User: Which surface of the DUF2642 domain-containing protein from an unclassified Paenibacillus does this nanobody cover?

Target: MSIISNGNQILPGTAIYSLLKRHIGSIIYITTSTGNEEGQLMAFNANFLTITTTALETKYVLTAELVSFTFRS

Nanobody: QVQLVETGGGLVQAGGSLRLSCAASGNTFGIYVMGWYRQAPGKQRELVAAIFRDGRPIYADSVQGRFTISRDNAKNAVYLQMNSLTPEDTAVYFCNALQEDPYDPNSLTPYWGQGTQVTVSS

The two are predicted to dock like this:
Amino acid sequence: MSIISNGNQILPGTAIYSLLKRHIGSIIYITTSTGNEEGQLMAFNANFLTITTTALETKYVLTAELVSFTFRS
Amino acid sequence: QVQLVETGGGLVQAGGSLRLSCAASGNTFGIYVMGWYRQAPGKQRELVAAIFRDGRPIYADSVQGRFTISRDNAKNAVYLQMNSLTPEDTAVYFCNALQEDPYDPNSLTPYWGQGTQVTVSS
């Protein structure tokens, strides 16, 4: 099961799922359709990512809004 | 469930060095990430450095090249070597640990220490 359609859901068995799982706890830089977000990747599911921002706020980023992301190494 | 105790804070002159230590106790199974945050007076708490169980570190831009994080998995301890300190590094430093949630493997639960003061005089 490796199908992602238009960035709507992050499903087990996809490359994006494996990538997020491997980098949980990392600093993620996210580009969405409306702007940029930065924070520590705390959780994810099929529908959203949870990050802790630099201001220690919890932010939920919808998977439907994802354009791109990178991790700080 | 997890208790974190920081040590090693203190007063140091600009240009000096300091080493912070933090040990985790209690239910320490599944601690995936350990790290340090800091909070200066009147500022928001910010990430300084974090380190994964496999030893991979991450650093804030402001400390890259000056600070080194390390981890001893057998002791459930994390260390922060701070070199070339400046007054802008003055803050309370908090130890942080992220534990894998037993009910959701794609979720981390954070724990915090009480903080240790670092003061860098000019």

Advisor: It covers a helix bearing the target's Tyr17 and Lys21, the adjoining Ile24, strands carrying Ser26, Ile27, Gln40, Met42, Phe44 and Leu56, and Arg72 near the C-terminus. Numbering is sequential along each chain, not by an antibody scheme. All structures and outcomes here are computed, and no binding has been measured.

User: Taking this nanobody as the reference, what about mutating its isoleucine 58 to valine and serine 107 to valine?

Advisor: That brings a large predicted loss. Ile58 in CDR2 rests against target Arg72, while Ser107 in CDR3 grazes target Ile24, Met42 and Ala43. The mutant has no reliable pose to show which change matters.

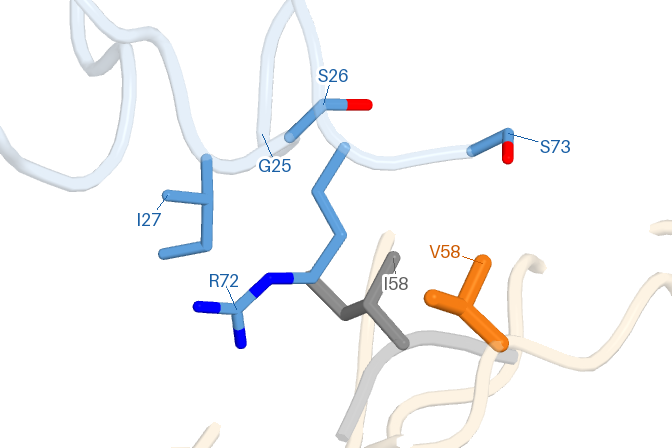
Isoleucine 58 to valine near target Ile27 and Arg72, with the old side chain gray, the new one orange and target residues blue. The close-ups each come from a single predicted structure, whose polar contacts are dashed; the text counts only contacts that most of the models share.

User: Tyrosine 32 to glutamate, arginine 56 to serine and asparagine 106 to phenylalanine?

Advisor: This mutant ranks far lower and cannot be placed confidently. Tyr32 in CDR1 contacts target Ile24, and Arg56 in CDR2 skims target Arg22. Asn106 in CDR3 hydrogen-bonds to target Tyr17 and Lys21, which phenylalanine's side chain cannot do, though blame cannot be assigned.

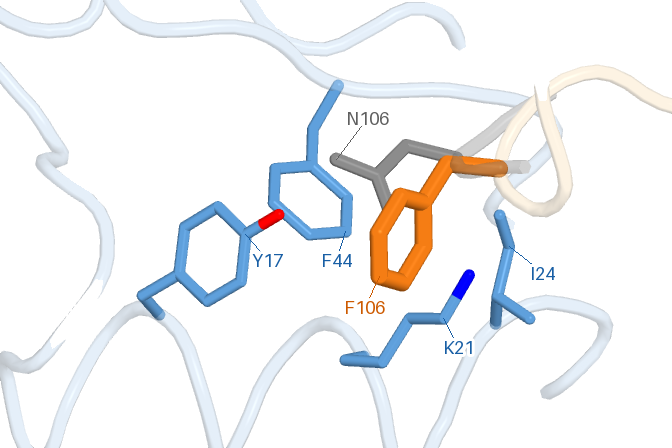
Asparagine 106 to phenylalanine, overlaid on the earlier pose, near target Tyr17, Lys21 and Phe44.

User: Tyrosine 32 to lysine with tyrosine 59 to arginine?

Advisor: The modelled interface improves, and this becomes the reference. The contacts do not explain it: Lys32 only brushes target Ile24, Arg59 lacks Tyr59's backbone hydrogen bond to target Arg72, and the nanobody's Asp61 loses its salt bridge there. Its Asn106 does gain contact with target Ile24.

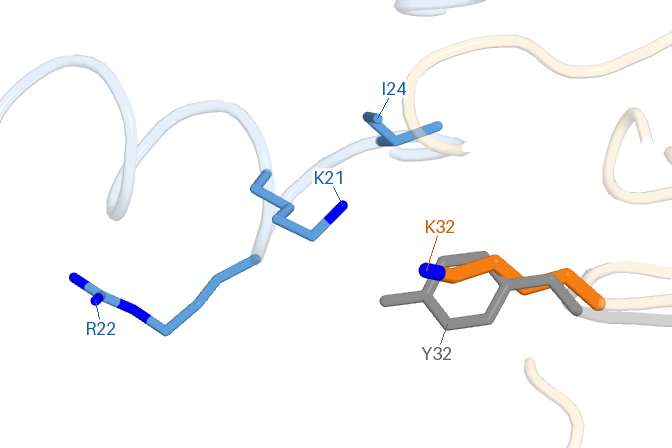
Tyrosine 32 to lysine beside target Lys21, Arg22 and Ile24.

User: Leucine 108 to valine alone?

Advisor: The ranking is essentially unchanged, so the reference stays. Both side chains at this CDR3 position lie against target Ile24, and the backbone pairing with target Met42 persists. Valine also packs against Met42, so a smaller hydrophobic group seems sufficient.

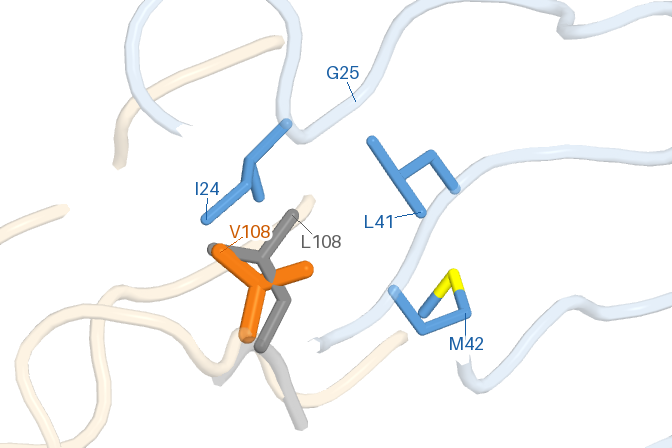
Leucine 108 to valine near target Ile24 and Met42.

User: Isoleucine 58 to glycine and leucine 108 to asparagine?

Advisor: Together they are expected to hurt badly, and no trustworthy pose emerges. Glycine removes the side chain now resting on target Ile27, while asparagine brings a polar amide to target Ile24. Either could undermine hydrophobic packing.

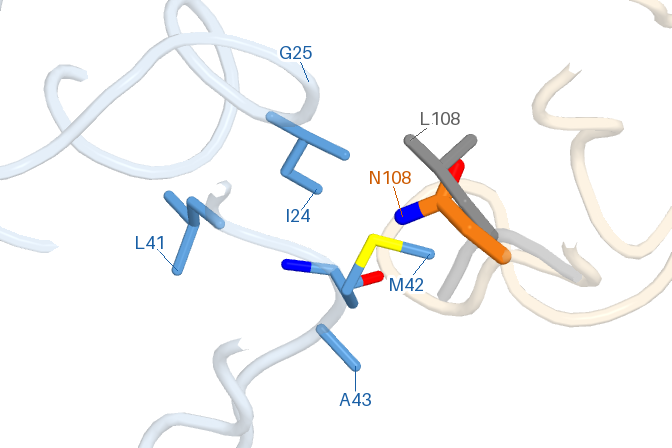
Leucine 108 to asparagine, overlaid on the earlier pose, near target Ile24 and Met42.

User: Phenylalanine 52 to arginine and asparagine 106 to leucine?

Advisor: The mutant is predicted to bind more weakly. In CDR2, Phe52's packing against target Gly25 and Ser26 gives way to hydrogen bonds with Ser26 and the backbone of Arg22 and Ile24. Leu106 replaces hydrogen bonds to target Tyr17 and Lys21 with nonpolar contact. Which trade costs more is unclear.

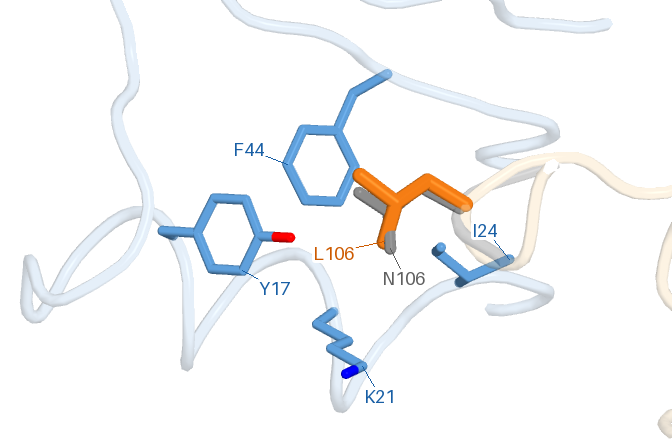
Asparagine 106 to leucine among target Tyr17, Lys21, Ile24 and Phe44.

User: Isoleucine 58 to arginine, proline 105 to alanine and leucine 108 to arginine?

Advisor: The modelled interface deteriorates sharply, leaving the pose uncertain. Pro105 in CDR3 has little target contact to lose. The arginines replace hydrophobic groups facing target Ile27 and Ile24, where burying charge would plausibly be costly.

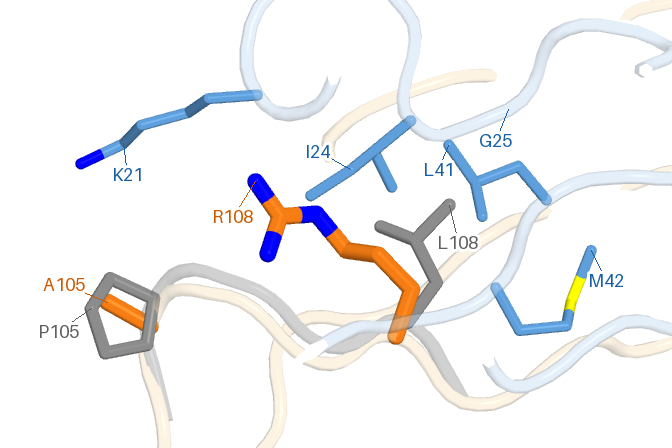
Leucine 108 to arginine and proline 105 to alanine near target Lys21, Ile24 and Met42.

User: Phenylalanine 52 to arginine, isoleucine 58 to tyrosine and leucine 108 to valine?

Advisor: This gives a predicted gain, and all three carry forward. Arg52 hydrogen-bonds to target Ser26, Tyr58 extends isoleucine's contact with target Ile27 to Arg72, and Val108 touches target Ile24 and Met42. The ring's reach may help, but its effect is not isolated.

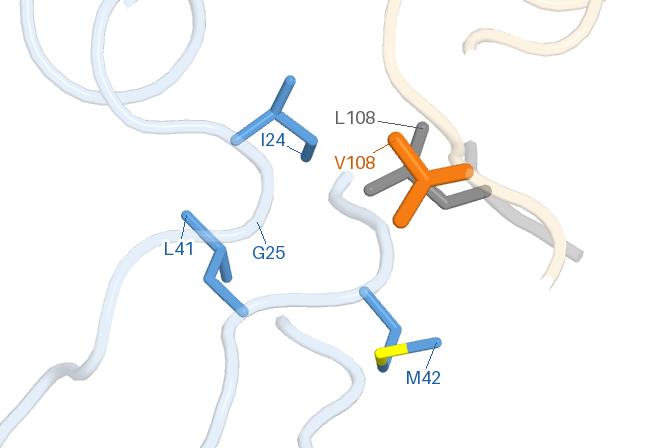
Leucine 108 to valine beside target Ile24, Gly25 and Met42.

User: Tyrosine 58 to histidine, leucine 98 to lysine and serine 107 to glycine?

Advisor: It ranks much lower, without a dependable pose. Histidine shrinks the ring spanning target Ile27 and Arg72, and lysine introduces charge where Leu98 in CDR3 meets target Gly25, Gln40 and Met42. Glycine may also loosen the loop.

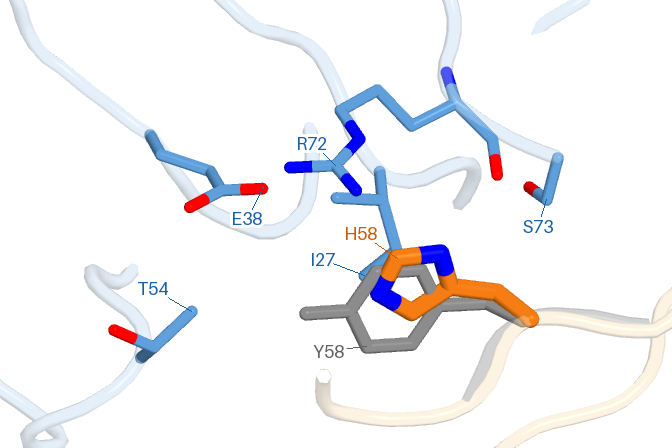
Tyrosine 58 to histidine, overlaid on the earlier pose, near target Ile27, Glu38 and Arg72.

User: Just proline 105 to glycine?

Advisor: That is expected to help, and the reference now includes it. Both residues merely graze target Lys21, but the nanobody's Ser107 now settles against target Ala43. A freer backbone may let CDR3 fit better.

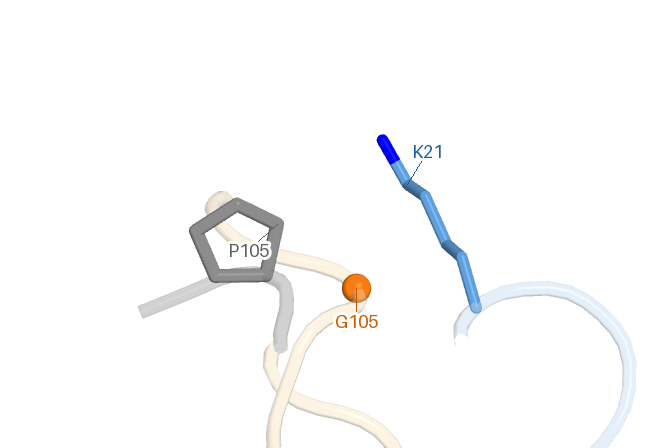
Proline 105 to glycine beside target Lys21.

User: Proline 57 to tryptophan and leucine 98 to phenylalanine?

Advisor: The predicted loss is large. Position 57 in CDR2 stays marginal, near target Ser73. Phe98 keeps leucine's contacts with target Gln40 and Met42 but loses Gly25. That hardly explains the drop, though poorly fitting rings or altered loop shape might.

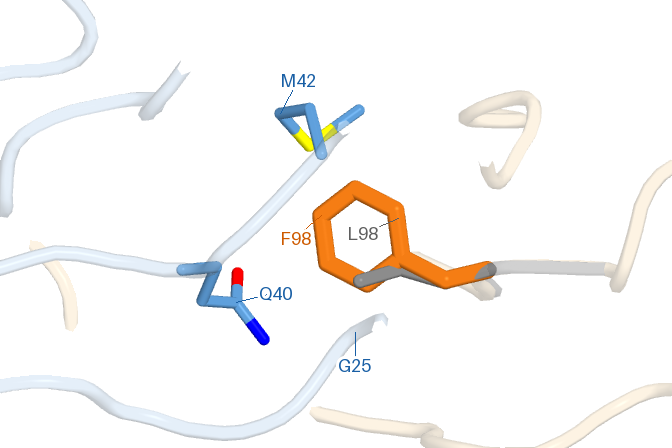
Leucine 98 to phenylalanine near target Gly25, Gln40 and Met42.

User: Valine 33 to alanine and asparagine 106 to leucine?

Advisor: This mutant is predicted to bind more tightly and becomes the reference. Ala33 in CDR1 withdraws from target Gly25. Leu106 exchanges a hydrogen bond to target Tyr17 for packing against Tyr17 and Lys21, still pairing with Phe44's backbone. The nanobody's Ala50, Asn96 and Asp104 gain contacts with target Ile27, Gln40 and Lys21, respectively. Leu106 also appeared in a weaker mutant, so context probably matters.

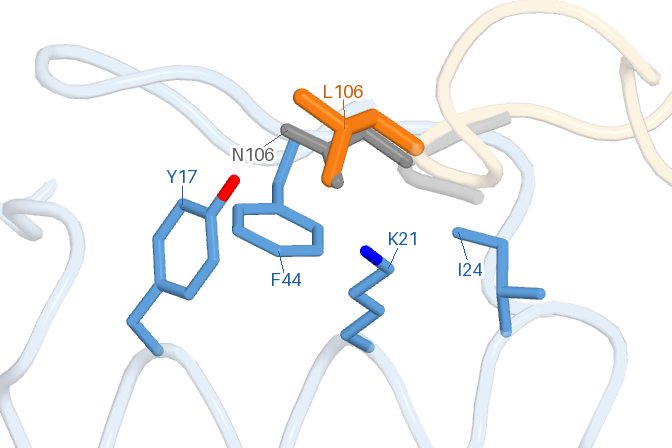
Asparagine 106 to leucine near target Tyr17, Lys21 and Phe44.

User: Arginine 56 to serine and serine 107 to valine?

Advisor: The modelled interface deteriorates. The positions still touch target Ser73 and Ala43, respectively, but hydrogen bonds vanish from the nanobody's Tyr58 to target Glu38 and from its Asp104 to target Lys21. The harm may be indirect.

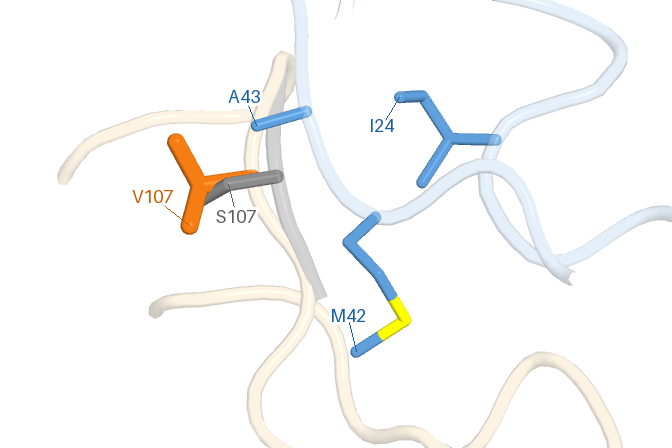
Serine 107 to valine near target Ile24, Met42 and Ala43.

User: Arginine 56 to lysine and leucine 106 to phenylalanine?

Advisor: The pair ranks lower. Lys56 preserves contact with target Ser73. Phe106 keeps target Tyr17 and Phe44 but loses Lys21, as does the nanobody's Asp104. A rigid ring may fit here less well.

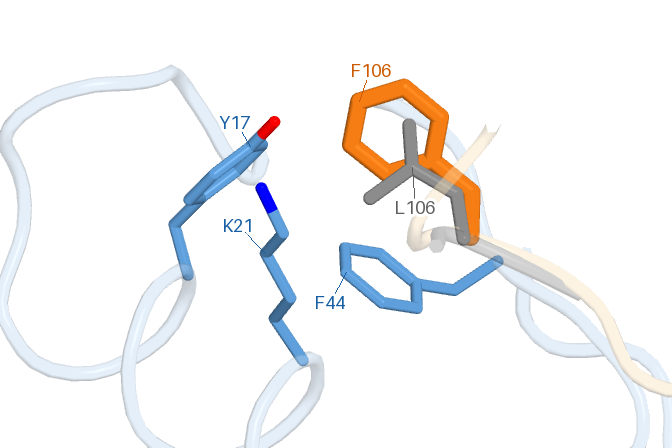
Leucine 106 to phenylalanine among target Tyr17, Lys21 and Phe44.

User: Arginine 52 to leucine and leucine 106 to valine?

Advisor: Weaker binding is predicted. Leu52 touches target Ser26 but forfeits arginine's hydrogen bonds to it and to Ser73's backbone, and the nanobody's Asn96 releases target Gln40. Val106 keeps leucine's partners, so position 52 is the likelier cause.

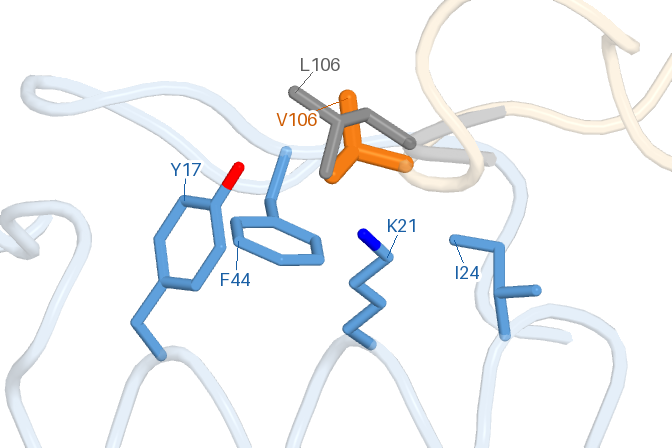
Leucine 106 to valine beside target Tyr17, Lys21 and Phe44.

User: Glutamate 100 to aspartate and leucine 106 to asparagine?

Advisor: The prediction is about level, and the reference stands. The shorter Asp100 in CDR3 loses contact with target Ile24, while Asn106 restores hydrogen bonds to target Tyr17 and Lys21. Polar bonding may substitute for packing here, or the mutations may offset each other.

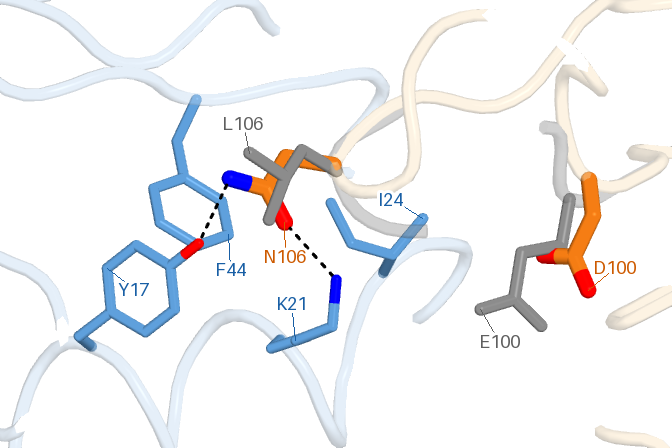
Leucine 106 to asparagine and glutamate 100 to aspartate near target Tyr17, Lys21, Ile24 and Phe44.

User: Glycine 105 to proline, valine 108 to phenylalanine and proline 110 to glutamine?

Advisor: These are expected to hurt greatly, and the pose is unresolved. Proline reverses a favorable mutation, phenylalanine may crowd target Ile24, Gly25 and Met42, and glutamine replaces a nonpolar ring resting on Met42.

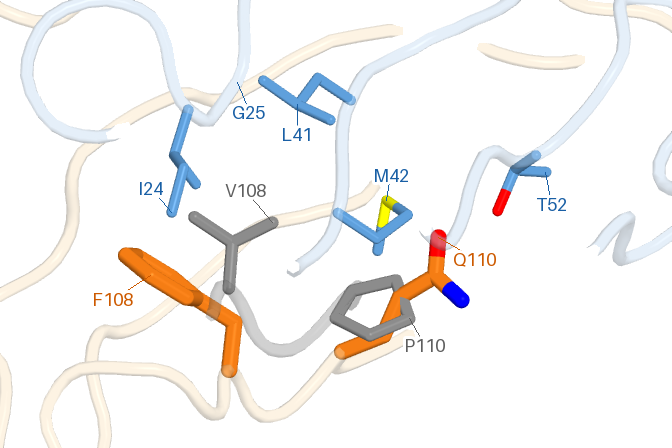
Valine 108 to phenylalanine and proline 110 to glutamine near target Ile24 and Met42.

User: Arginine 52 to lysine, tyrosine 58 to threonine and leucine 106 to serine?

Advisor: The mutant ranks far lower, with no convincing placement. Lysine may not reproduce arginine's hydrogen bonds, threonine probably cannot span target Ile27, Glu38 and Arg72, and serine offers target Tyr17 and Phe44 little surface. Their separate effects are unknown.

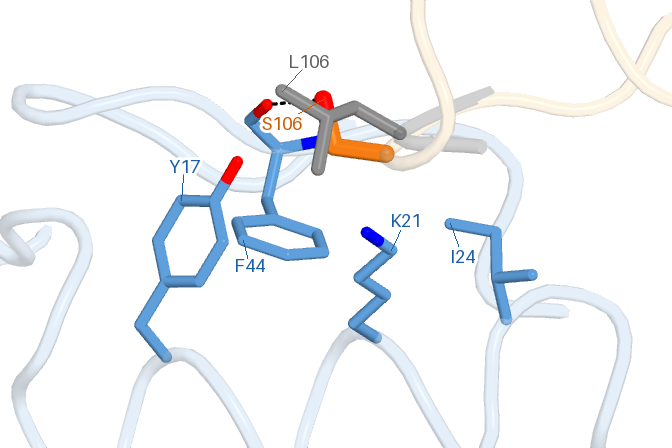
Leucine 106 to serine, overlaid on the earlier pose, near target Tyr17, Lys21 and Phe44.

User: Which design is best overall, and what does this target want?

Advisor: The best is the reference formed by valine 33 to alanine and asparagine 106 to leucine, which also carries Lys32, Arg52, Tyr58, Arg59, Gly105 and Val108. It ranks far above the start, with a confidently predicted interface.

Final nanobody: QVQLVETGGGLVQAGGSLRLSCAASGNTFGIKAMGWYRQAPGKQRELVAAIRRDGRPYRADSVQGRFTISRDNAKNAVYLQMNSLTPEDTAVYFCNALQEDPYDGLSVTPYWGQGTQVTVSS

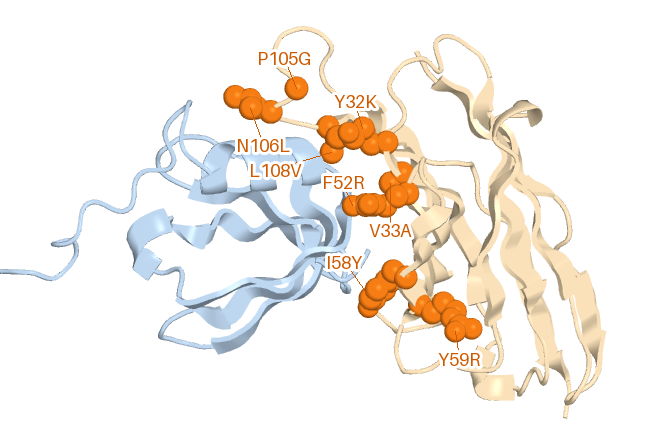
The whole final complex, with the target pale blue, the nanobody pale orange and side chains that differ from the start as orange spheres.

The predictions favor a CDR3 whose positions 106 and 108 pair with the backbone of target Phe44 and Met42. Compact nonpolar Leu98, Val108 and Pro110 surround target Met42, glycine suits 105, and leucine or asparagine fits 106. In CDR2, they favor Arg52 hydrogen-bonding to target Ser26 and Ser73, and Tyr58 spanning target Ile27, Glu38 and Arg72. Framework Tyr37, Arg45 and Trp112 cover target Leu56.

They disfavor mutants with charge or aromatic bulk at 98 or 108, phenylalanine at 106, small residues at 58, or replacements for Arg56 or Ser107, although each warning rests on combined mutations.